User: A lone phenylalanine sits among aliphatic residues and glutamates at this site on a bacterial Cupin domain protein.

The target is: MSAAYLHIADLCREAQPPENGILSRTIYQDDRIKAVLFGFAAGQELSEHTASTPATLQFLSGEATLLLGEDEKPAGPGTFVQMGAGLKHAIHAKTPTVMLLLLHKDKA

The starting antibody Fv is: VH: EVQLVQSGAEVKKPGSSVKVSCKASGGNFNLHTYSWVRQAPGQGLEWMGGILSVLNIINYAQKFQGRVTITADESTSTAYMELSSLRSEDTAVYYCARKSFKKAGIDSWGQGTLVTVSS VL: NFMLTQPHSVSESPGKTVTISCTRSSGNKGKTYFYWYQQRPGSAPTTVIYRNDKRPSGVPDRFSGSIDSSSNSASLTISGLKTEDEADYYCQSFDSNVGEDVFGGGTKLTVL

The two are predicted to dock like this:
């Protein structure tokens, strides 16, 4: 049974980057959206892929490099990305990084 | 350095299914995309699909949609490809391959698994 | 949807230079990277060029990649050919319209 809302006061506390490796955590999921929070240690990556649905990236702390299609973009606190389905992308953390990923699902 | 070790060769009859495994070493399995590529005897490479297990994102080549199932088991760092309704033209070596950010593409290949479909 | 076209075979003598072409068919404007793989007989492919022109660690600098400025084609150049370079070579790119990796038909390099 879910409440009427989910409240998380500080997303960065929910996926603090470990010293080595990556922490990933699904913080919310329903029929329309899946929200995954990542804490990357410096040098860690999320490999090149595509998704069949639109996706949103929101960077909360740290510095990273994005590949969006063939374009390299810097990312840091406040960086926002909205991607259409099928866009090839990857993420590499330069420093310890916290990022929110929203995957947009089919309608219920 | 990641190593990809695939399951052994298989001989199958037409109409059956085969499931090939690909065990990865070297950590962070769930954060890398694992692709499947096949090569029929004397032919070129053909992409079949791939999986990024942390997000449960699975893509299939249109040619194989409906016959191929790609899965992963994070606890064993193993990717799987299952091909159903086998025909003689499915005789091929099946490779798994790992993608990485640095290459924006494939950085490692498994040794290949020969699947022979014969009567 | 595009196809990648490579010559079926090329040959050249040891010490010489060979160039293998890879041409993307019309209908897809190339903003996607080209990759090159070497496959020796009986072996799995290995990456020799990634992201158009970059070499993985351990690949000799006599292997180089380039693209046409229009991004419709790519080339693999192997200088100072050695007999160990005899292999099949595949180019690969990504088709963003259908979300698929596309391989060329392969080029057999003979070193004689």
């Amino acid at each position: 049974m879910s409440a009427a809302y989910l409240h998380i006061a500080d997303l960065c506390r929910e996926a603090q980057p470990p010293e080595n490796g990556i922490l990933s955590r699904t913080i919310y999921q329903d029929d329309r959206i899946k929200a995954v929070l990542f804490g990357f240690a410096a040098g860690q990556e999320l490999s090149e892929h595509t998704a069949s649905t639109p996706a949103t990236l929101q960077f909360l702390s740290g510095e990273a490099t994005l590949l969006l299609g063939e374009d390299e973009k810097p990312a840091g606190p406040g960086t926002f990305v909205q991607m259409g389905a099928g866009l090839k992308h990857a993420i590499h953390a330069k420093t310890p990084t916290v990022m929110l990923l929203l995957l947009h699902k089919d309608k219920a | 350095e990641v190593q990809l070790v695939q399951s052994g060769a298989e001989v199958k009859k037409p109409g059956s299914s085969v499931k090939v495994s690909c065990k990865a070493s070297g950590g962070n399995f769930n954060l890398h995309t694992y692709s499947w590529v096949r090569q029929a005897p004397g032919q070129g490479l053909e992409w079949m699909g791939g999986i990024l297990s942390v997000l449960n994102i699975i893509n299939y080549a249109q040619k194989f949609q409906g016959r191929v199932t790609i899965t992963a088991d994070e606890s064993t760092s193993t990717a799987y490809m299952e091909l159903s309704s086998l025909r003689s033209e499915d005789t091929a070596v099946y490779y798994c391959a790992r993608k990485s950010f640095k290459k924006a593409g494939i950085d490692s290949w498994g040794q290949g698994t020969l699947v022979t479909v014969s009567s | 949807n595009f196809m990648l076209t490579q010559p079926h075979s090329v040959s050249e003598s040891p010490g010489k230079t060979v160039t293998i072409s890879c041409t993307r068919s019309s209908g897809n404007k190339g903003k996607t990277y080209f990759y090159w793989y070497q496959q020796r007989p009986g072996s799995a492919p290995t990456t020799v060029i990634y992201r158009n022109d970059k070499r993985p660690s351990g690949v000799p600098d006599r292997f180089s990649g380039s693209i046409d400025s229009s991004s419709n084609s790519a080339s693999l150049t192997i200088s100072g050919l050695k007999t160990e370079d005899e292999a099949d070579y595949y180019c690969q790119s990504f088709d963003s319209n259908v979300g698929e990796d596309v391989f060329g038909g392969g080029t057999k390099l003979t070193v004689l």

How are its variants judged?

Expert: Each is compared with the incumbent, the best design so far. All structures and outcomes are computed predictions about the interface, not measurements. Numbering runs sequentially along each chain, and antibody residues are marked VH or VL.

User: What does VH Phe101 to Asn do?

Expert: It is predicted to weaken binding. This CDR-H3 substitution trades an aromatic ring for a small amide, but neither design is placed reliably on the target, so contacts cannot explain the result.

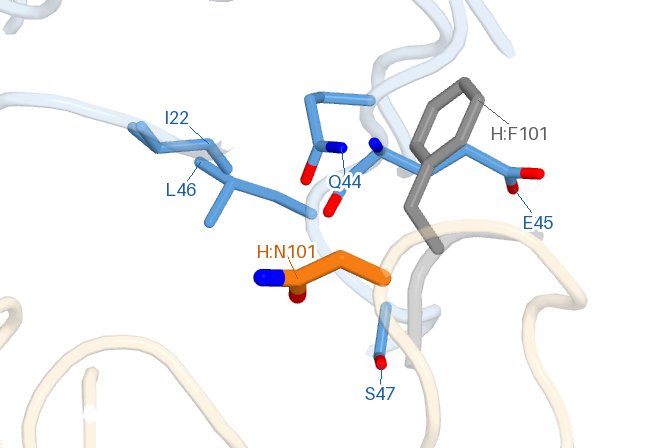
VH Phe101 to Asn near target Glu45, Leu46 and Ser47, with the old binder laid onto the new pose, the old side chain gray, the new orange and the target blue. In every panel, a dashed line is a polar contact in that particular model; the discussion ignores those that don't recur across predictions.

User: And VH Leu52 to Lys?

Expert: Predicted binding weakens. A charge may suit this CDR-H2 position poorly, though the pose remains uncertain.

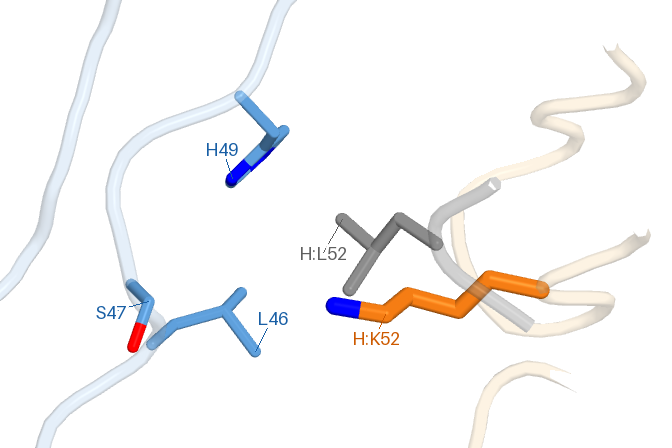
VH Leu52 to Lys near target Leu46, Ser47 and His49.

User: What about VL Tyr33 to Pro?

Expert: This is also expected to weaken binding. Proline removes an aromatic ring and constrains the CDR-L1 backbone, but without a dependable pose either cause is conjecture.

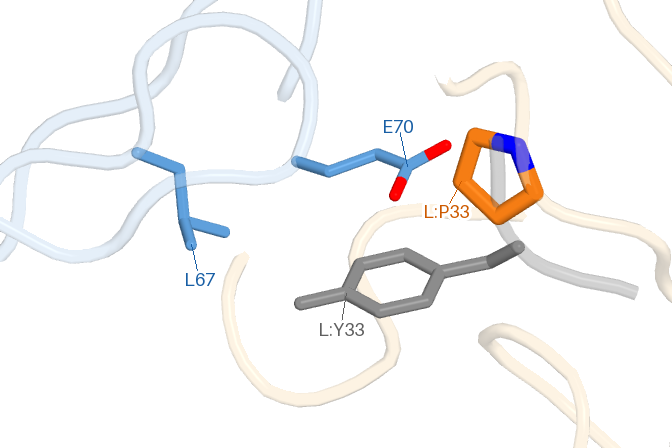
VL Tyr33 to Pro near target Leu67 and Glu70.

User: How does VH Leu52 to Phe fare?

Expert: Modelled binding weakens, again with no trustworthy placement. Since lysine and phenylalanine both trail leucine, shape may matter alongside hydrophobicity.

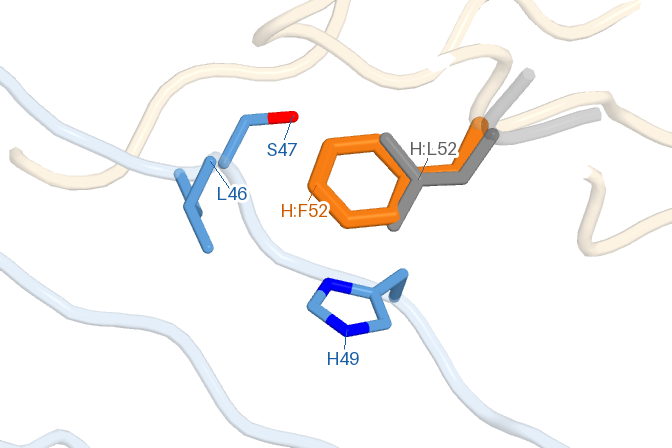
VH Leu52 to Phe near target Leu46, Ser47 and His49.

User: And VH Gly105 to Arg?

Expert: It is predicted to weaken binding, so the start remains the incumbent. Contacts are unresolved, but CDR-H3 may need glycine's smallness or flexibility.

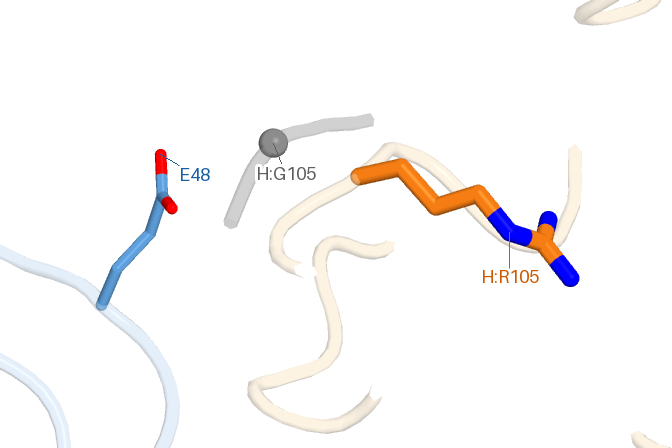
VH Gly105 to Arg near target Glu48.

User: What follows from VL Tyr33 to Phe?

Expert: Predicted binding strengthens, making this the incumbent. The complex now has a credible pose, with the ring against target Leu67 and Glu70 and its backbone hydrogen-bonded to Glu70. Tyrosine's hydroxyl may have been awkward to accommodate there.

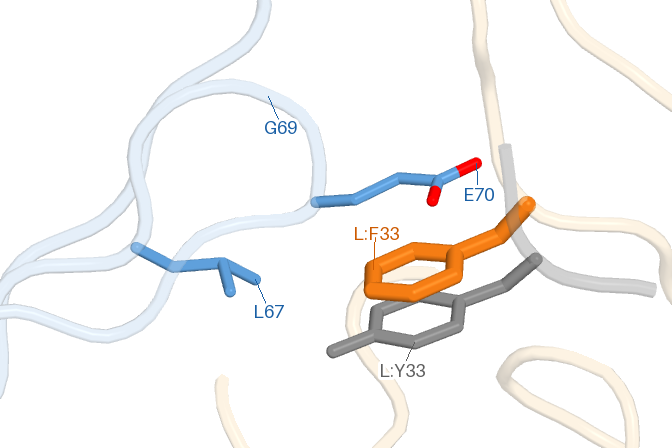
VL Tyr33 to Phe near target Leu67, Gly69 and Glu70.

User: What about VH Gly105 to Tyr?

Expert: It is predicted to weaken binding greatly. Glycine's backbone hydrogen-bonds to target Glu48, whereas the variant cannot be placed reliably. Together with the arginine result, this suggests that bulk prevents a close approach.

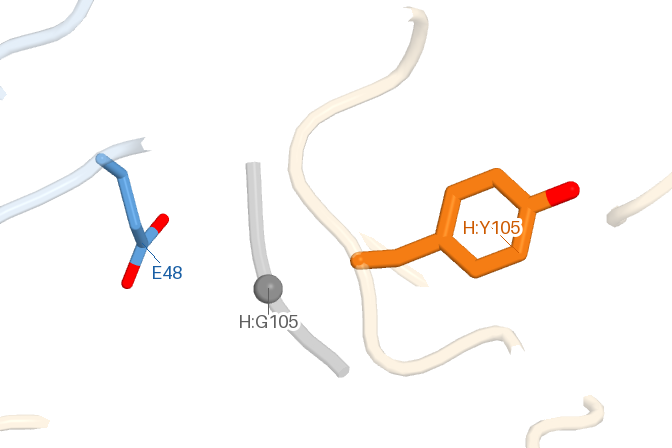
VH Gly105 to Tyr near target Glu48, with the variant laid onto the earlier pose.

User: And VH Asn30 to Arg?

Expert: Computed binding strengthens, and the substitution is kept. In CDR-H1, asparagine has no lasting contact, while arginine grazes target Ile22 and Ser24, probably through its longer reach. VH Thr33 also gains a hydrogen bond to target Ser47.

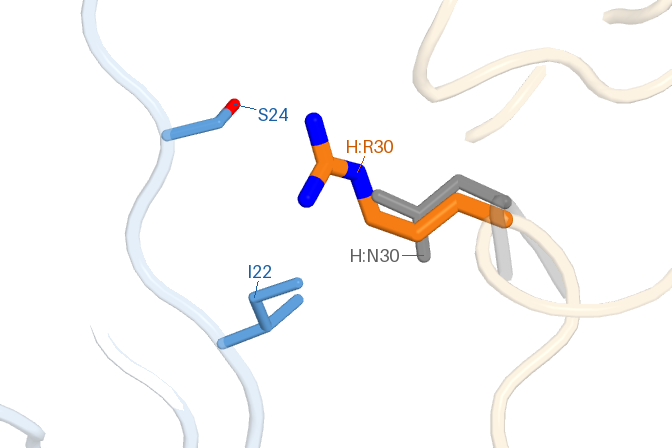
VH Asn30 to Arg near target Ile22 and Ser24.

User: How does VH Phe101 to Tyr compare?

Expert: Predicted binding is about the same, so phenylalanine stays. Both residues hydrogen-bond through their backbone to target Glu45 and lie across a strand surface including target Thr65, Leu67, Ile91 and His92. Tyrosine adds hydrogen bonds to target Thr65 and Glu72, which may only repay the cost of taking its hydroxyl out of water.

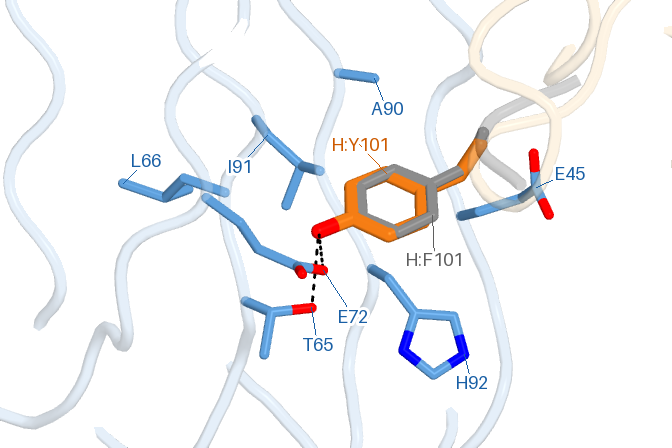
VH Phe101 to Tyr near target Glu45, Thr65, Glu72 and His92.

User: What about VH Ser100 to His with VL Phe33 to Trp?

Expert: The pair is predicted to weaken binding and is dropped. In CDR-H3, serine skims target Glu45, Ser47 and Glu48, while histidine rests against Glu45. Tryptophan touches target Leu67 and Glu70 but lacks phenylalanine's backbone hydrogen bond to Glu70.

VL Lys31 gains a salt bridge to target Asp71, but hydrogen bonds vanish from VH Thr33 to target Ser47 and from VL Thr32 to target Glu70. The losses may outweigh the gains, though neither substitution can be blamed alone.

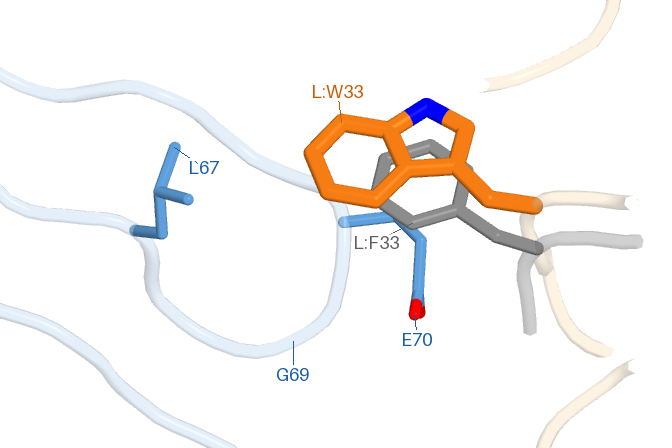
VL Phe33 to Trp near target Leu67, Gly69 and Glu70.

User: And VL Gly30 to Tyr?

Expert: This is expected to strengthen binding and carries forward. Glycine makes no persistent contact, whereas tyrosine covers target loop residues Gly86 and Leu87, plausibly burying more surface. VL Lys29 gains a hydrogen bond to the target's Ala85 backbone, and VL Asn52 gains one to target Glu70. Those from VH Asn59 to target Thr50 and VL Thr32 to target Glu70 are lost.

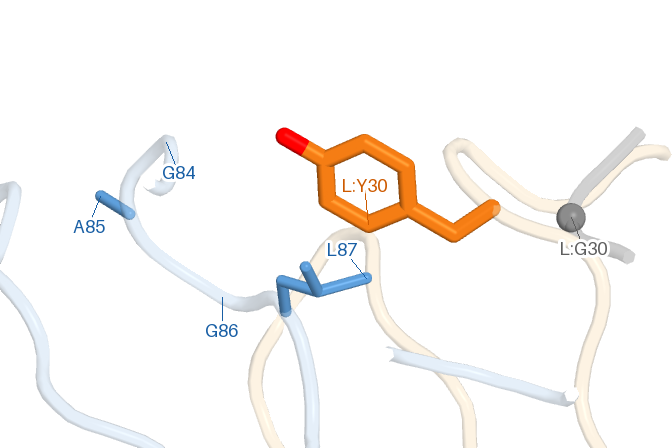
VL Gly30 to Tyr near target Gly86 and Leu87, with the old binder laid onto the new pose.

User: What does VL Thr32 to Gln do?

Expert: Modelled binding hardly changes, so threonine stays. This CDR-L1 position swaps a faint touch on target Glu70 for contact with target Lys88, apparently an even trade.

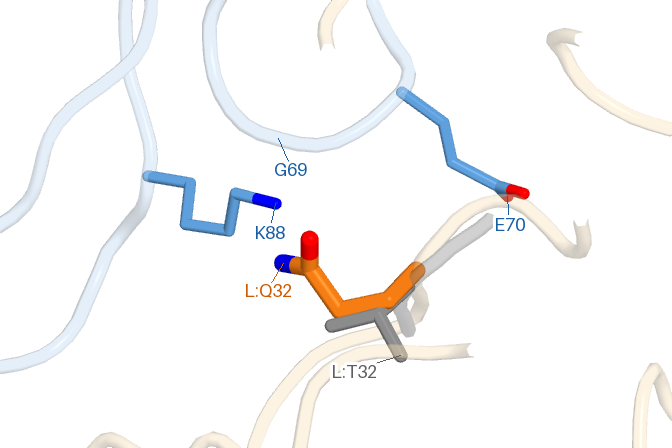
VL Thr32 to Gln near target Gly69, Glu70 and Lys88.

User: And VL Phe33 to Ile?

Expert: Predicted binding weakens sharply. Isoleucine keeps contact with target Glu70 but loses Leu67, although VH Gly105 gains a backbone hydrogen bond to target Glu48. A flat ring probably fits here better than a shorter, branched side chain.

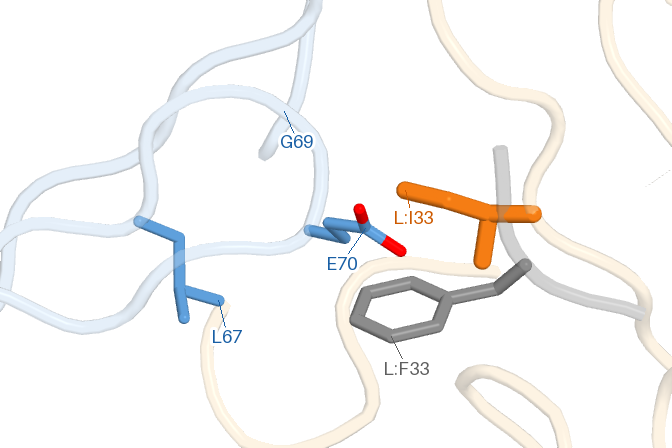
VL Phe33 to Ile near target Leu67, Gly69 and Glu70.

User: How about VH Thr33 to Asp?

Expert: Computed binding is essentially unchanged, and threonine remains. This CDR-H1 position keeps its backbone hydrogen bond to target Ser47 but loses its bond to the target's Glu48 backbone. VH Lys99 also loses its salt bridge to that glutamate. The contacts do not explain why this costs so little.

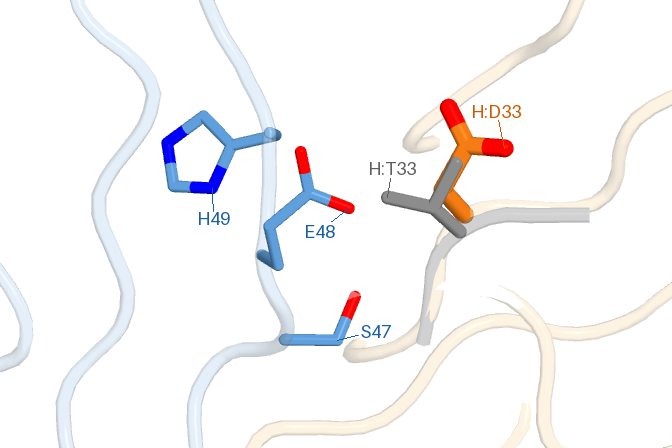
VH Thr33 to Asp near target Ser47, Glu48 and His49.

User: What happens with VH Leu31 to Ala?

Expert: It is predicted to strengthen binding and joins the incumbent. Contact shifts from target Ile22 to Leu46, while the backbone-to-backbone hydrogen bond with target Ser47 persists. The smaller side chain may let CDR-H1 settle more comfortably.

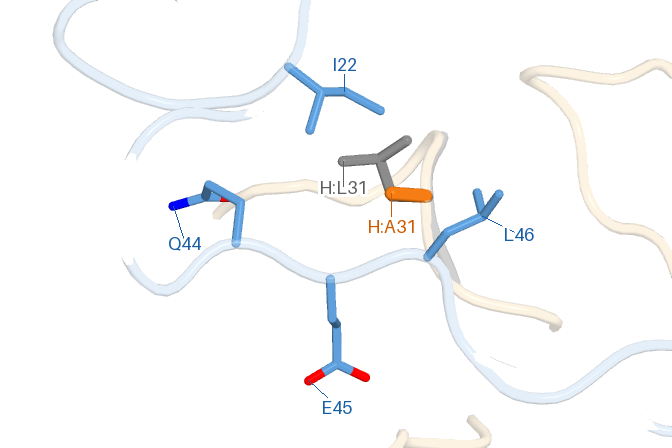
VH Leu31 to Ala near target Ile22 and Leu46.

User: And VH Lys99 to Tyr with VL Gly99 to Ile?

Expert: Together they strengthen predicted binding, and both are kept. In CDR-H3, lysine has a backbone hydrogen bond to target Ser47 and a salt bridge to Glu48, but sits near the target's positive Lys88. Tyrosine only brushes these residues. In CDR-L3, isoleucine meets target Thr50, Ser52 and Gly86, where glycine has no stable contact.

VH Asn59 also gains a hydrogen bond to the target's Thr50 backbone, and VL Lys31 a salt bridge to target Glu70. Reduced repulsion, added packing or both could be responsible.

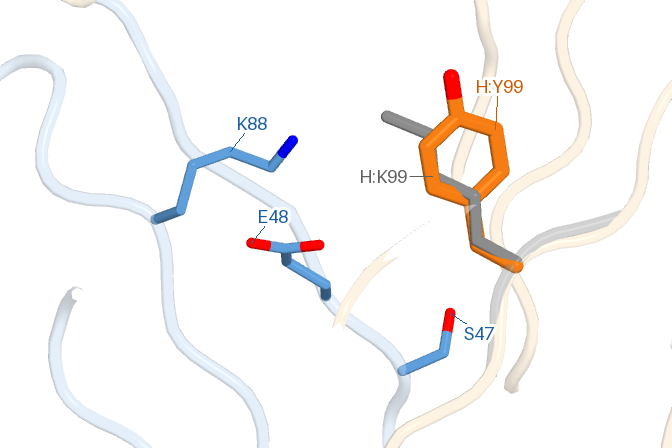
VH Lys99 to Tyr near target Ser47, Glu48 and Lys88.

User: What about VL Asn52 to Ser?

Expert: Expected binding stays about level, so asparagine is retained. This CDR-L2 position loses its hydrogen bond to target Glu70, and VL Lys31 loses its packing and salt bridge there. A new hydrogen bond from VL Ser96 to the target's Gly86 backbone may compensate.

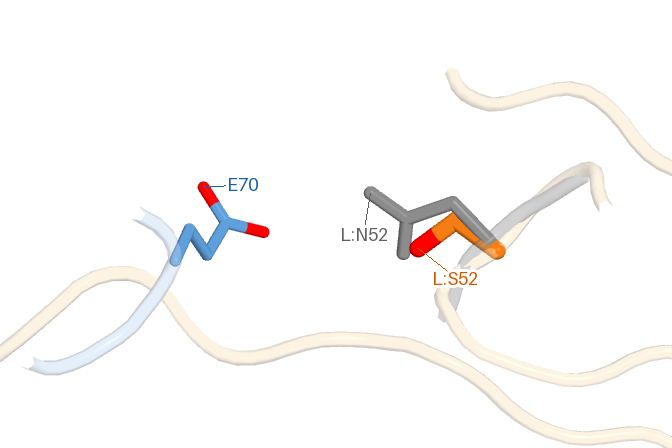
VL Asn52 to Ser near target Glu70.

User: Which design is best overall?

Expert: It combines VH Arg30, Ala31 and Tyr99 with VL Tyr30, Phe33 and Ile99. Its interface is confidently modelled, and it is predicted to bind far more strongly than the start.

Its sequence is: VH: EVQLVQSGAEVKKPGSSVKVSCKASGGNFRAHTYSWVRQAPGQGLEWMGGILSVLNIINYAQKFQGRVTITADESTSTAYMELSSLRSEDTAVYYCARYSFKKAGIDSWGQGTLVTVSS VL: NFMLTQPHSVSESPGKTVTISCTRSSGNKYKTFFYWYQQRPGSAPTTVIYRNDKRPSGVPDRFSGSIDSSSNSASLTISGLKTEDEADYYCQSFDSNVIEDVFGGGTKLTVL

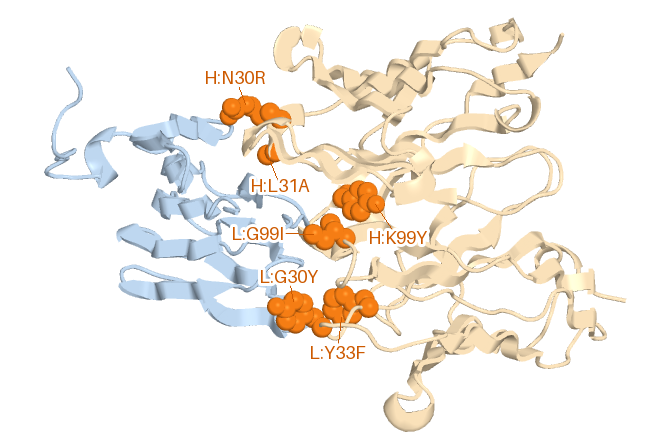
The final complex, with the target pale blue, the binder pale orange and side chains differing from the start as orange spheres.

User: What does this target want from a binder?

Expert: The predictions favor an aromatic ring at VH 101 over the strands around target Leu67 and Ile91, phenylalanine at VL 33 beside target Glu70, and tyrosine at VL 30 over target Gly86 and Leu87. VH Leu52 meets target Leu46 and His49, while VH Val54 and Leu55 cover the site's lone phenylalanine, Phe38.

Small residues are favored at VH 31 and 105, whose backbones bond to target Ser47 and Glu48, and arginine at VH 30 reaches target Ile22 and Ser24. VH Tyr99 and VL Ile99 are supported only as a pair. VL Lys31, Arg51 and Asp101 form salt bridges with target Glu70, Glu72 and Lys88, respectively, though no variant substitutes them.

The predictions disfavor bulk at VH 105, lysine or phenylalanine at VH 52, asparagine at VH 101, and proline, isoleucine or tyrosine at VL 33.